Reading a minibinder interface through its mutations

The target is a DUF1048 domain-containing protein from Saccharothrix sp. NRRL B-16348: MARVKALPPDYRIVYQEVQRYFIKVGPVDLTDGTLLSGLVDFFEEGATAGKGVLELIGDDVAAFCDDLIKDSRTYADVYQESISVKPGTAEK

The starting design is a 91-residue minibinder: SSKKKRLKKILKKFLKLLAKALKKLGFTVKVDGNTISVDDPEINKIATNYVELVFSDEDDVEWIAENLDWIVEKLILFVKAKLAEKKKKAN

Backbone model:
């Protein structure tokens, strides 16, 4: 996490909150690294532009997180879909 | 530092719980110090990436300790979802 430690302190605090939120929610993209890597890219751009973290993302961190993953499925969604689709929903 | 030592202790606890749960799902699992390996390549990648993610910041140590069991459960849920997907493809 050297890139995160190089961020300004306000960005580091929010990054930790977002990371913890994503671990709790469990979006499927979490384990391939692209979700959090993209977040760091976004934060680096905002910091380079001289923005404070809340100026960049708004003052509702949970709403920001929900928006980031609004199109992502969760681990629970994938599992639930796998047990509900095959036996009773085959169209053919 | 004391945070680093505590993180290593919690990591060992985490890996033991994860290995136990993965063995219940039928995997061959090895825990060697601070690393875990699983006989299924896809599950091994998921498990190792998740461990690296969760234990990436020693400032998270208290949060991890307070939530250890459910963090393991989230990973197990993802593993179960992947197993179900593999069964669909194999059929």
């Amino acid at each position: 996490m050297a890139r995160v430690k190089a961020l300004p302190p306000d960005y580091r605090i929010v990054y930790q909150e977002v990371q913890r939120y994503f671990i709790k929610v469990g979006p499927v993209d979490l384990t391939d690294g692209t979700l959090l890597s993209g977040l760091v890219d976004f934060f680096e751009e905002g910091a380079t532009a001289g923005k404070g973290v809340l100026e960049l993302i708004g003052d509702d961190v949970a709403a920001f997180c929900d928006d980031l993953i609004k199109d992502s499925r969760t681990y629970a969604d994938v599992y639930q879909e796998s047990i509900s689709v095959k036996p009773g929903t085959a169209e053919k | 530092s004391s945070k680093k030592k505590r993180l290593k202790k919690i990591l060992k606890k985490f890996l033991k719980l994860l290995a136990k749960a993965l063995k219940k799902l039928g995997f061959t699992v090895k825990v060697d110090g601070n690393t875990i390996s699983v006989d299924d390549p896809e599950i091994n990648k998921i498990a190792t990436n998740y461990v690296e993610l969760v234990f990436s910041d020693e400032d998270d140590v208290e949060w991890i300790a307070e939530n250890l069991d459910w963090i393991v459960e989230k990973l197990i849920l993802f593993v179960k979802a992947k197993l179900a997907e593999k069964k669909k493809k194999a059929n």

The site is mostly helical. One part runs through target Q16, Q19, R20, I23 and K24, with L30, T31 and L36 nearby, and another lies around target Y75, A76, V78 and Y79. The binder meets them with its second and third helices and the loop between the two.

Nothing here is measured: the structures are computed, and each verdict on binding comes from a prediction about the interface. Every round mutates the incumbent, the best design so far, and is compared with it.

Round 1 makes two mutations, Y to F at position 50 and F to M at position 78, and predicted binding is improved. On the binder's second helix, Y50 lies against target T31, whereas F50 meets target I23. Without its hydroxyl, the ring may be better suited to that greasy neighbor. On the third helix, the flexible M78 keeps the contacts that F78 makes with target T31 and Y75. Either mutation could be responsible, and both go into the new incumbent.

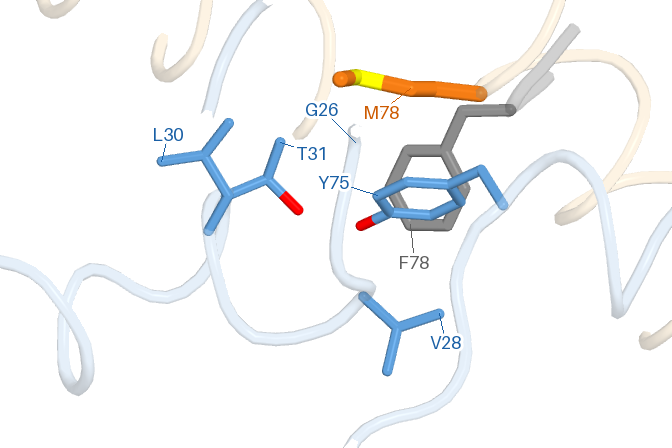
F to M at position 78 near target L30, T31 and Y75, with the old side chain in gray, the new one in orange and target residues in blue. Only one of the repeated predictions is pictured each time, with dashes for its possible hydrogen bonds; the text goes by what most predictions agree on, which may be fewer bonds.

Round 2 combines L to F at position 53 with E to S at position 85. The pair is predicted to weaken binding. Binder L53, on the second helix, touches target Q19 and L30, while F53 also reaches I23 and L36 and makes a backbone hydrogen bond to Q19. On the third helix, E85 only grazes target V78, and S85 has no lasting contact. Binder D60 also loses its hydrogen bond to target Q16. The ring may be too bulky, or the serine may carry the cost. The incumbent stays.

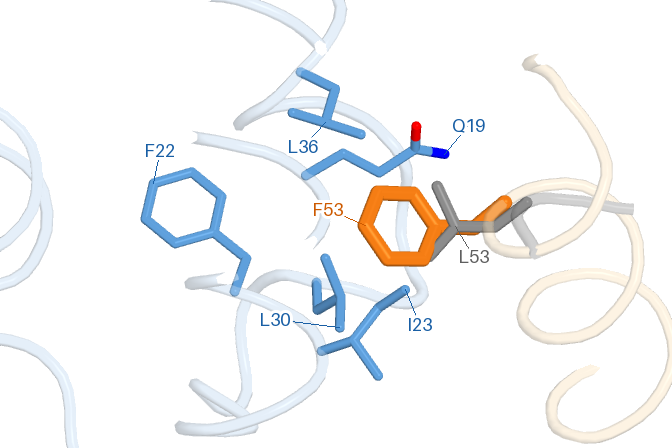
L to F at position 53, among target Q19, F22, I23, L30 and L36.

In round 3, R to L at position 6 leaves predicted binding essentially unchanged. This position is on the binder's first helix, and neither residue makes lasting contact with the target, which probably explains why removing a charge matters so little. The mutation is not kept.

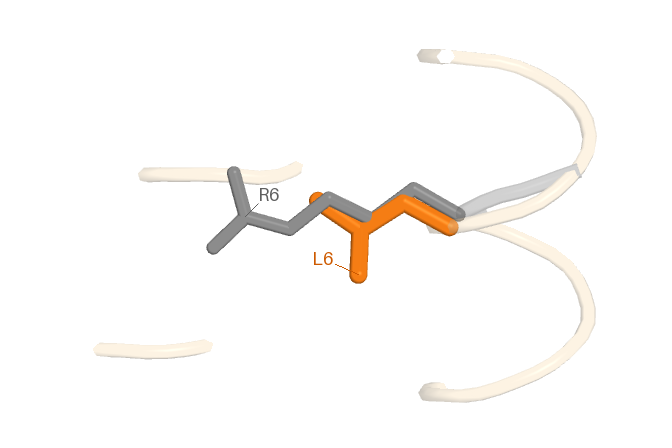
R to L at position 6, with no target residue near enough to draw.

Round 4 tries I in place of L at position 53, which is expected to help. Isoleucine keeps the contacts with target Q19 and L30, adds I23 and L36, and makes a backbone hydrogen bond to Q19. Nearby, binder F50 gains target T31 and V54 gains I23. Phenylalanine reaches the same partners in round 2, so contacts alone do not separate the two. A compact, branched side chain may simply fit this hydrophobic patch better. I53 joins the incumbent.

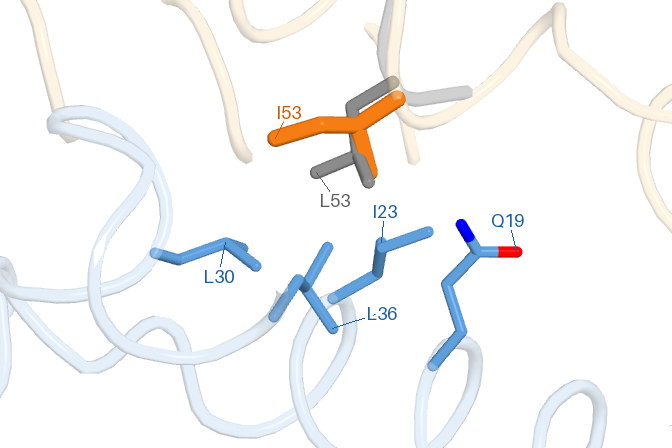
L to I at position 53, with target Q19, I23, L30 and L36.

Round 5 brings N to A at position 49, D to A at position 60 and A to V at position 84, and predicted binding is reduced. On the second helix, A49 still touches target T31 but lacks the asparagine's hydrogen bond to its backbone. In the loop, D60 has a hydrogen bond to target Q16 and a salt bridge with R20, while A60 merely brushes R20. On the third helix, V84 turns a glancing contact with target S82 into firmer ones with Y79 and S82. The lost polar links plausibly outweigh that gain, and all three mutations are dropped.

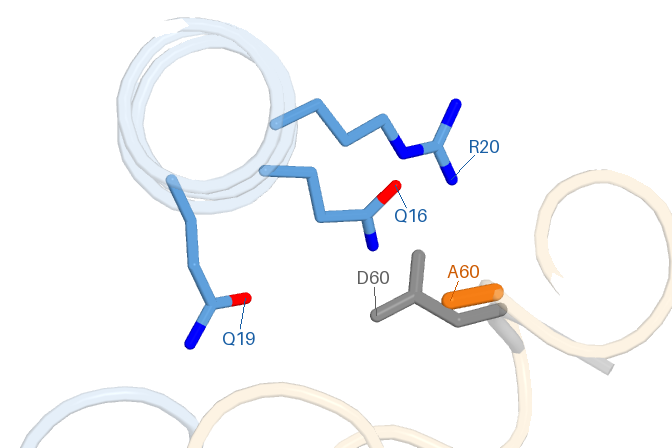
D to A at position 60, beside target Q16, Q19 and R20.

With D to N at position 57 and K to Q at position 74, round 6 is expected to hurt binding. Loop residue D57 rests against target M1, whereas N57 only skims Q16 and Q19. On the third helix, K74 lies along target K24 and hydrogen bonds to its backbone. The shorter Q74 bonds to the backbones of I23 and K24 but gives up the packing. Binder I53 also loses packing with target Q19 and I23, and D60 its hydrogen bond to Q16, suggesting a looser fit overall. The incumbent is retained.

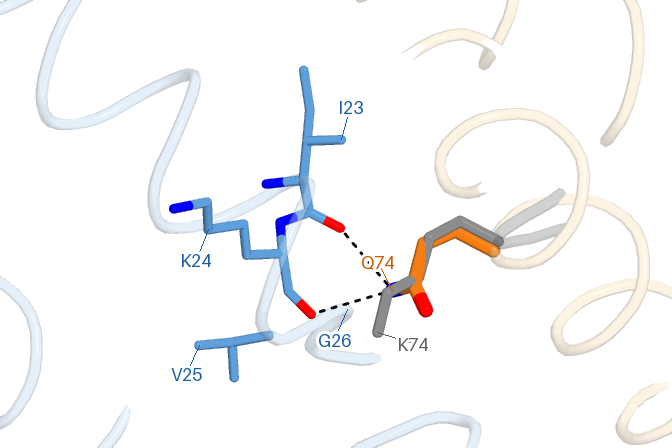
K to Q at position 74, next to target I23, K24, V25 and G26.

Round 7 changes W to L at position 63, and predicted binding falls sharply. Binder W63, on the third helix, lies against target R20 and I23. Its broad ring can cover both an arginine side chain and an aliphatic neighbor, and leucine presumably offers too little surface to do the same. The variant cannot be placed reliably on the target, so its contacts are unknown. W63 stays.

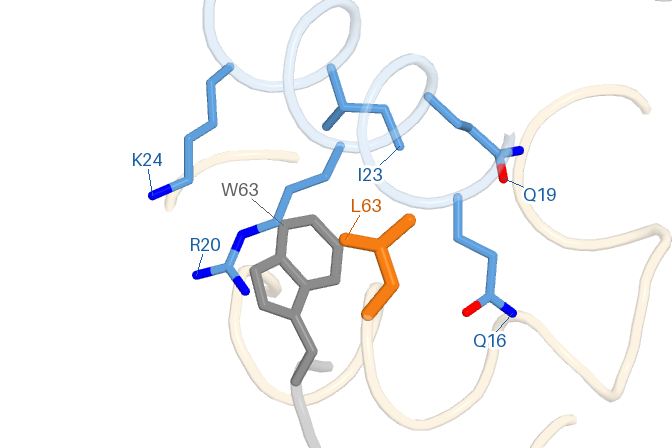
W to L at position 63, with target Q16, Q19, R20, I23 and K24.

Round 8 makes W to D at position 63, W to Y at position 70 and A to Y at position 84. This set is predicted to weaken binding greatly, and it yields no trustworthy binding position. In the incumbent, W63 covers target R20 and I23, W70 covers I23 and K24, and A84 just reaches S82. Given round 7, losing W63 could be explanation enough, even though aspartate could in principle pair with R20. That leaves the two tyrosines unjudged, and none of the mutations is kept.

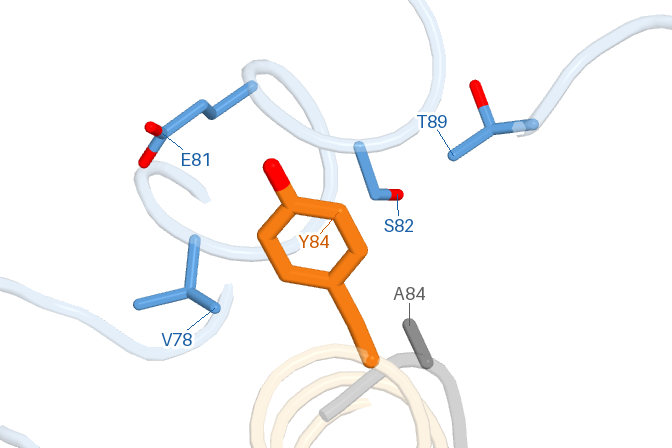
A to Y at position 84, near target V78, E81, S82 and T89.

In round 9, D to R at position 59 is predicted to weaken binding. Loop residue D59 makes only faint contact with target Q16 and R20. R59 comes up against target R12, putting two positive charges close together, and binder D57 loses its contact with target M1. Repulsion is the likely cause, and D59 remains.

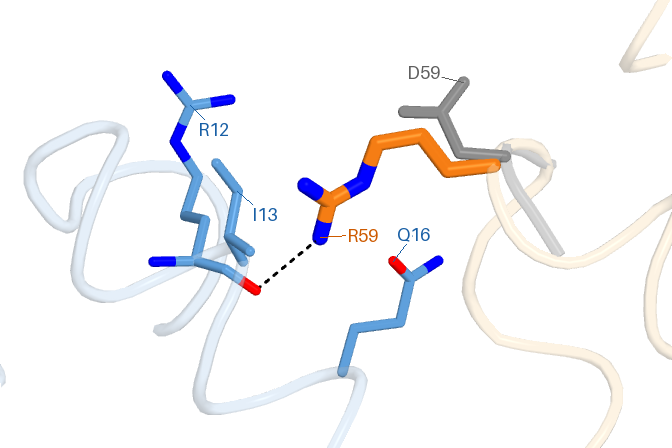
D to R at position 59, with target R12, I13 and Q16.

Round 10 groups N to M at position 49, L to I at position 77 and A to E at position 81. Predicted binding is much reduced, and the variant's placement is too uncertain to read contacts from. Methionine cannot make the side-chain hydrogen bond that N49 gives the backbone of target T31. On the third helix, L77 meets target A76 and Y79, and A81 nestles against Y75, V78 and Y79. A charged glutamate may fit badly in that snug spot, but the three effects cannot be separated. The incumbent stands.

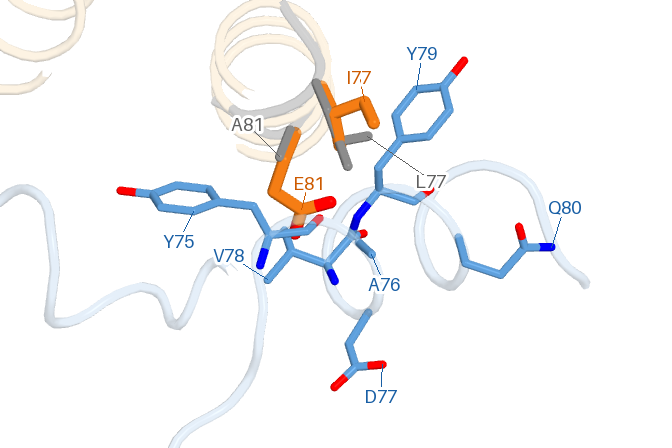
A to E at position 81 and L to I at position 77, laid onto the earlier design's pose beside target Y75, A76, V78 and Y79.

Round 11 makes F to Y at position 14, D to N at position 57 and L to F at position 77, which together are predicted to strengthen binding. Position 14, on the first helix, has no lasting target contact either way. N57 keeps the contact with target M1 and adds a hydrogen bond to Q19, which it does not form in round 6. F77 retains target A76 and Y79 and also reaches Y75, giving it aromatic company. Elsewhere, binder I46 and N49 gain packing with target T31 and F50 with L30, although I53 loses target I23, K80 loses Y79, and D60 loses its hydrogen bond to Q16. Positions 57 and 77 are the likelier contributors, and all three mutations carry forward.

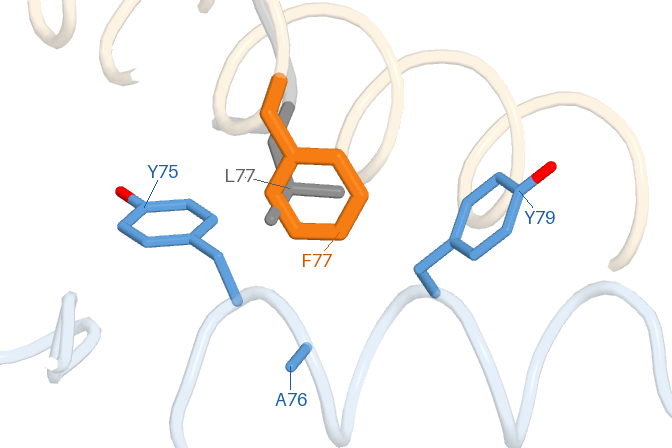
L to F at position 77, with target Y75, A76 and Y79.

Round 12 pairs F to Y at position 77 with E to R at position 85 and is expected to hurt binding severely. Binder Y77 touches the same target residues as F77. In the current incumbent, E85 has a salt bridge with target R73 and a backbone hydrogen bond to S82, and R85 loses both while touching V78 and S82. Hydrogen bonds from binder N57 to target Q19 and from binder K88 to target E81 also vanish. Charge reversal is the more visible suspect, though the added hydroxyl is not cleared. Neither mutation is kept.

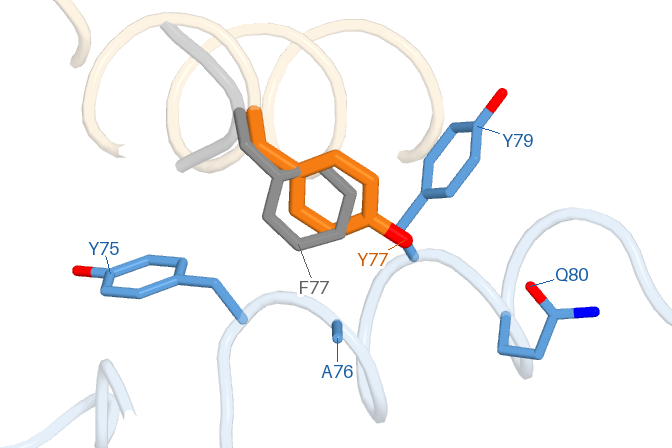
F to Y at position 77, beside target Y75, A76, Y79 and Q80.

For round 13, the mutations are S to V at position 56, N to I at position 57 and K to T at position 88, and predicted binding is reduced. At the end of the second helix, V56 touches target M1 just as serine does. I57 gives up M1 and the hydrogen bond to Q19, only grazing Q16. Near the binder's C terminus, K88 touches target S82 and bonds to the backbone of E81, whereas T88 bonds to the backbone of S82. Binder F50 also loses target L30 and T31, and W63 loses I23, so the cost may be spread across the interface. The incumbent is unchanged.

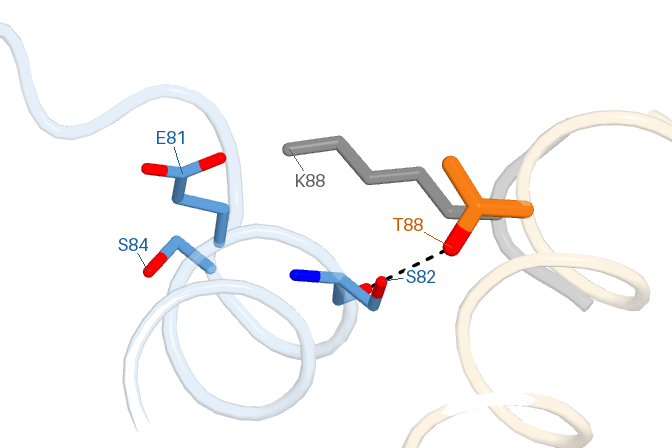
K to T at position 88, with target E81, S82 and S84.

Round 14 makes K to R at position 74 and A to L at position 84, with no clear change in predicted binding. R74 keeps the hydrogen bond to the backbone of target K24, adds one to that of I23, and shifts its packing from K24 to I23. L84 touches target Y79, as A84 now does. Both replacements seem to do much the same job as the originals, and neither is adopted.

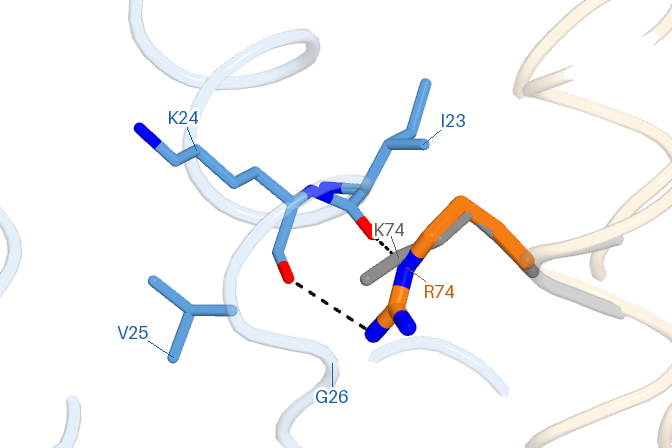
K to R at position 74, near target I23, K24, V25 and G26.

Round 15, S to E at position 56 with F to L at position 77, is expected to hurt. E56 keeps target M1 and adds hydrogen bonds to Y15 and Q19, but binder N57 loses its own bond to Q19, perhaps through competition. L77 keeps target A76 and Y79 and loses Y75. This fits a benefit from phenylalanine in round 11, without isolating it. S56 and F77 remain.

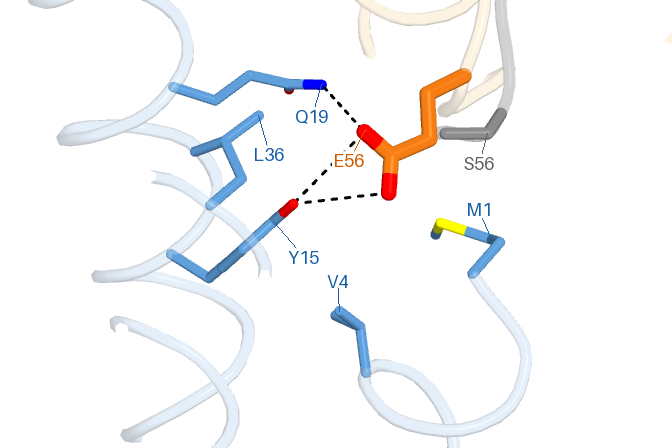
S to E at position 56, with target M1, Y15, Q19 and L36.

In round 16, D to N at position 60 leaves predicted binding about where it is. Binder D60 touches target Q16 and forms a salt bridge with R20, while N60 hydrogen bonds to Q16, Q19 and R20. Neutral hydrogen bonds appear able to stand in for the charge pair. With no gain, the incumbent keeps D60.

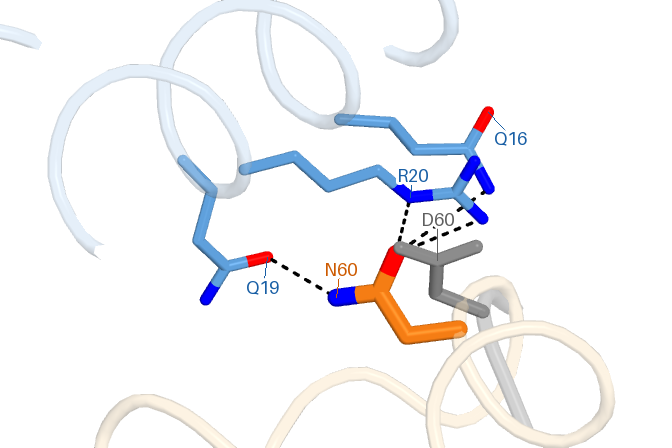
D to N at position 60, beside target Q16, Q19 and R20.

The best design overall is the incumbent from round 11: SSKKKRLKKILKKYLKLLAKALKKLGFTVKVDGNTISVDDPEINKIATNFVEIVFSNEDDVEWIAENLDWIVEKLIFMVKAKLAEKKKKAN

It differs from the start at Y14, F50, I53, N57, F77 and M78. Its predicted binding is greatly improved, and its interface is modelled with confidence.

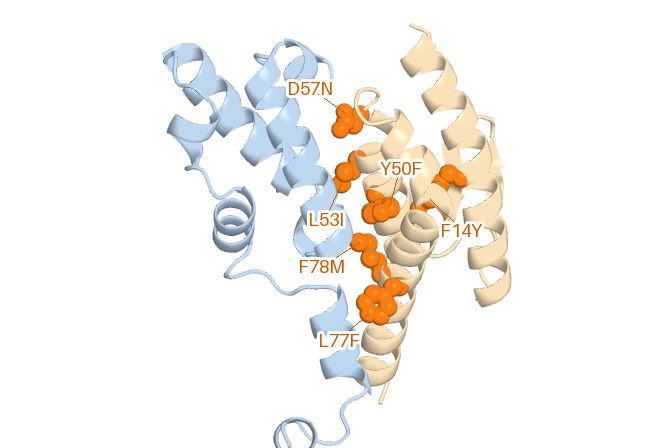
The whole final complex, with the target in pale blue, the binder in pale orange and side chains that differ from the start as orange spheres.

For this target, the predictions favor hydrophobic coverage of the patch around I23, L30 and L36. The clearest evidence, from single mutations, is for tryptophan at binder position 63, against target R20 and I23, and isoleucine at position 53. Binder F50 and W70 complete that surface. Around target Y75 and Y79, the favored arrangement is F77, M78 and a small A81, though these are only ever changed alongside other positions.

At the polar edges, the predictions favor side chains with a matching partner: binder N49 for the backbone of target T31, N57 for Q19, aspartate or asparagine at position 60 for R20, lysine or arginine at position 74 for the backbone of K24, and E85 for R73. They argue against replacing W63 with something smaller and against a positive charge at position 59. More tentatively, they disfavor arginine at position 85, glutamate at position 81 and nonpolar replacements at positions 49, 57 and 60.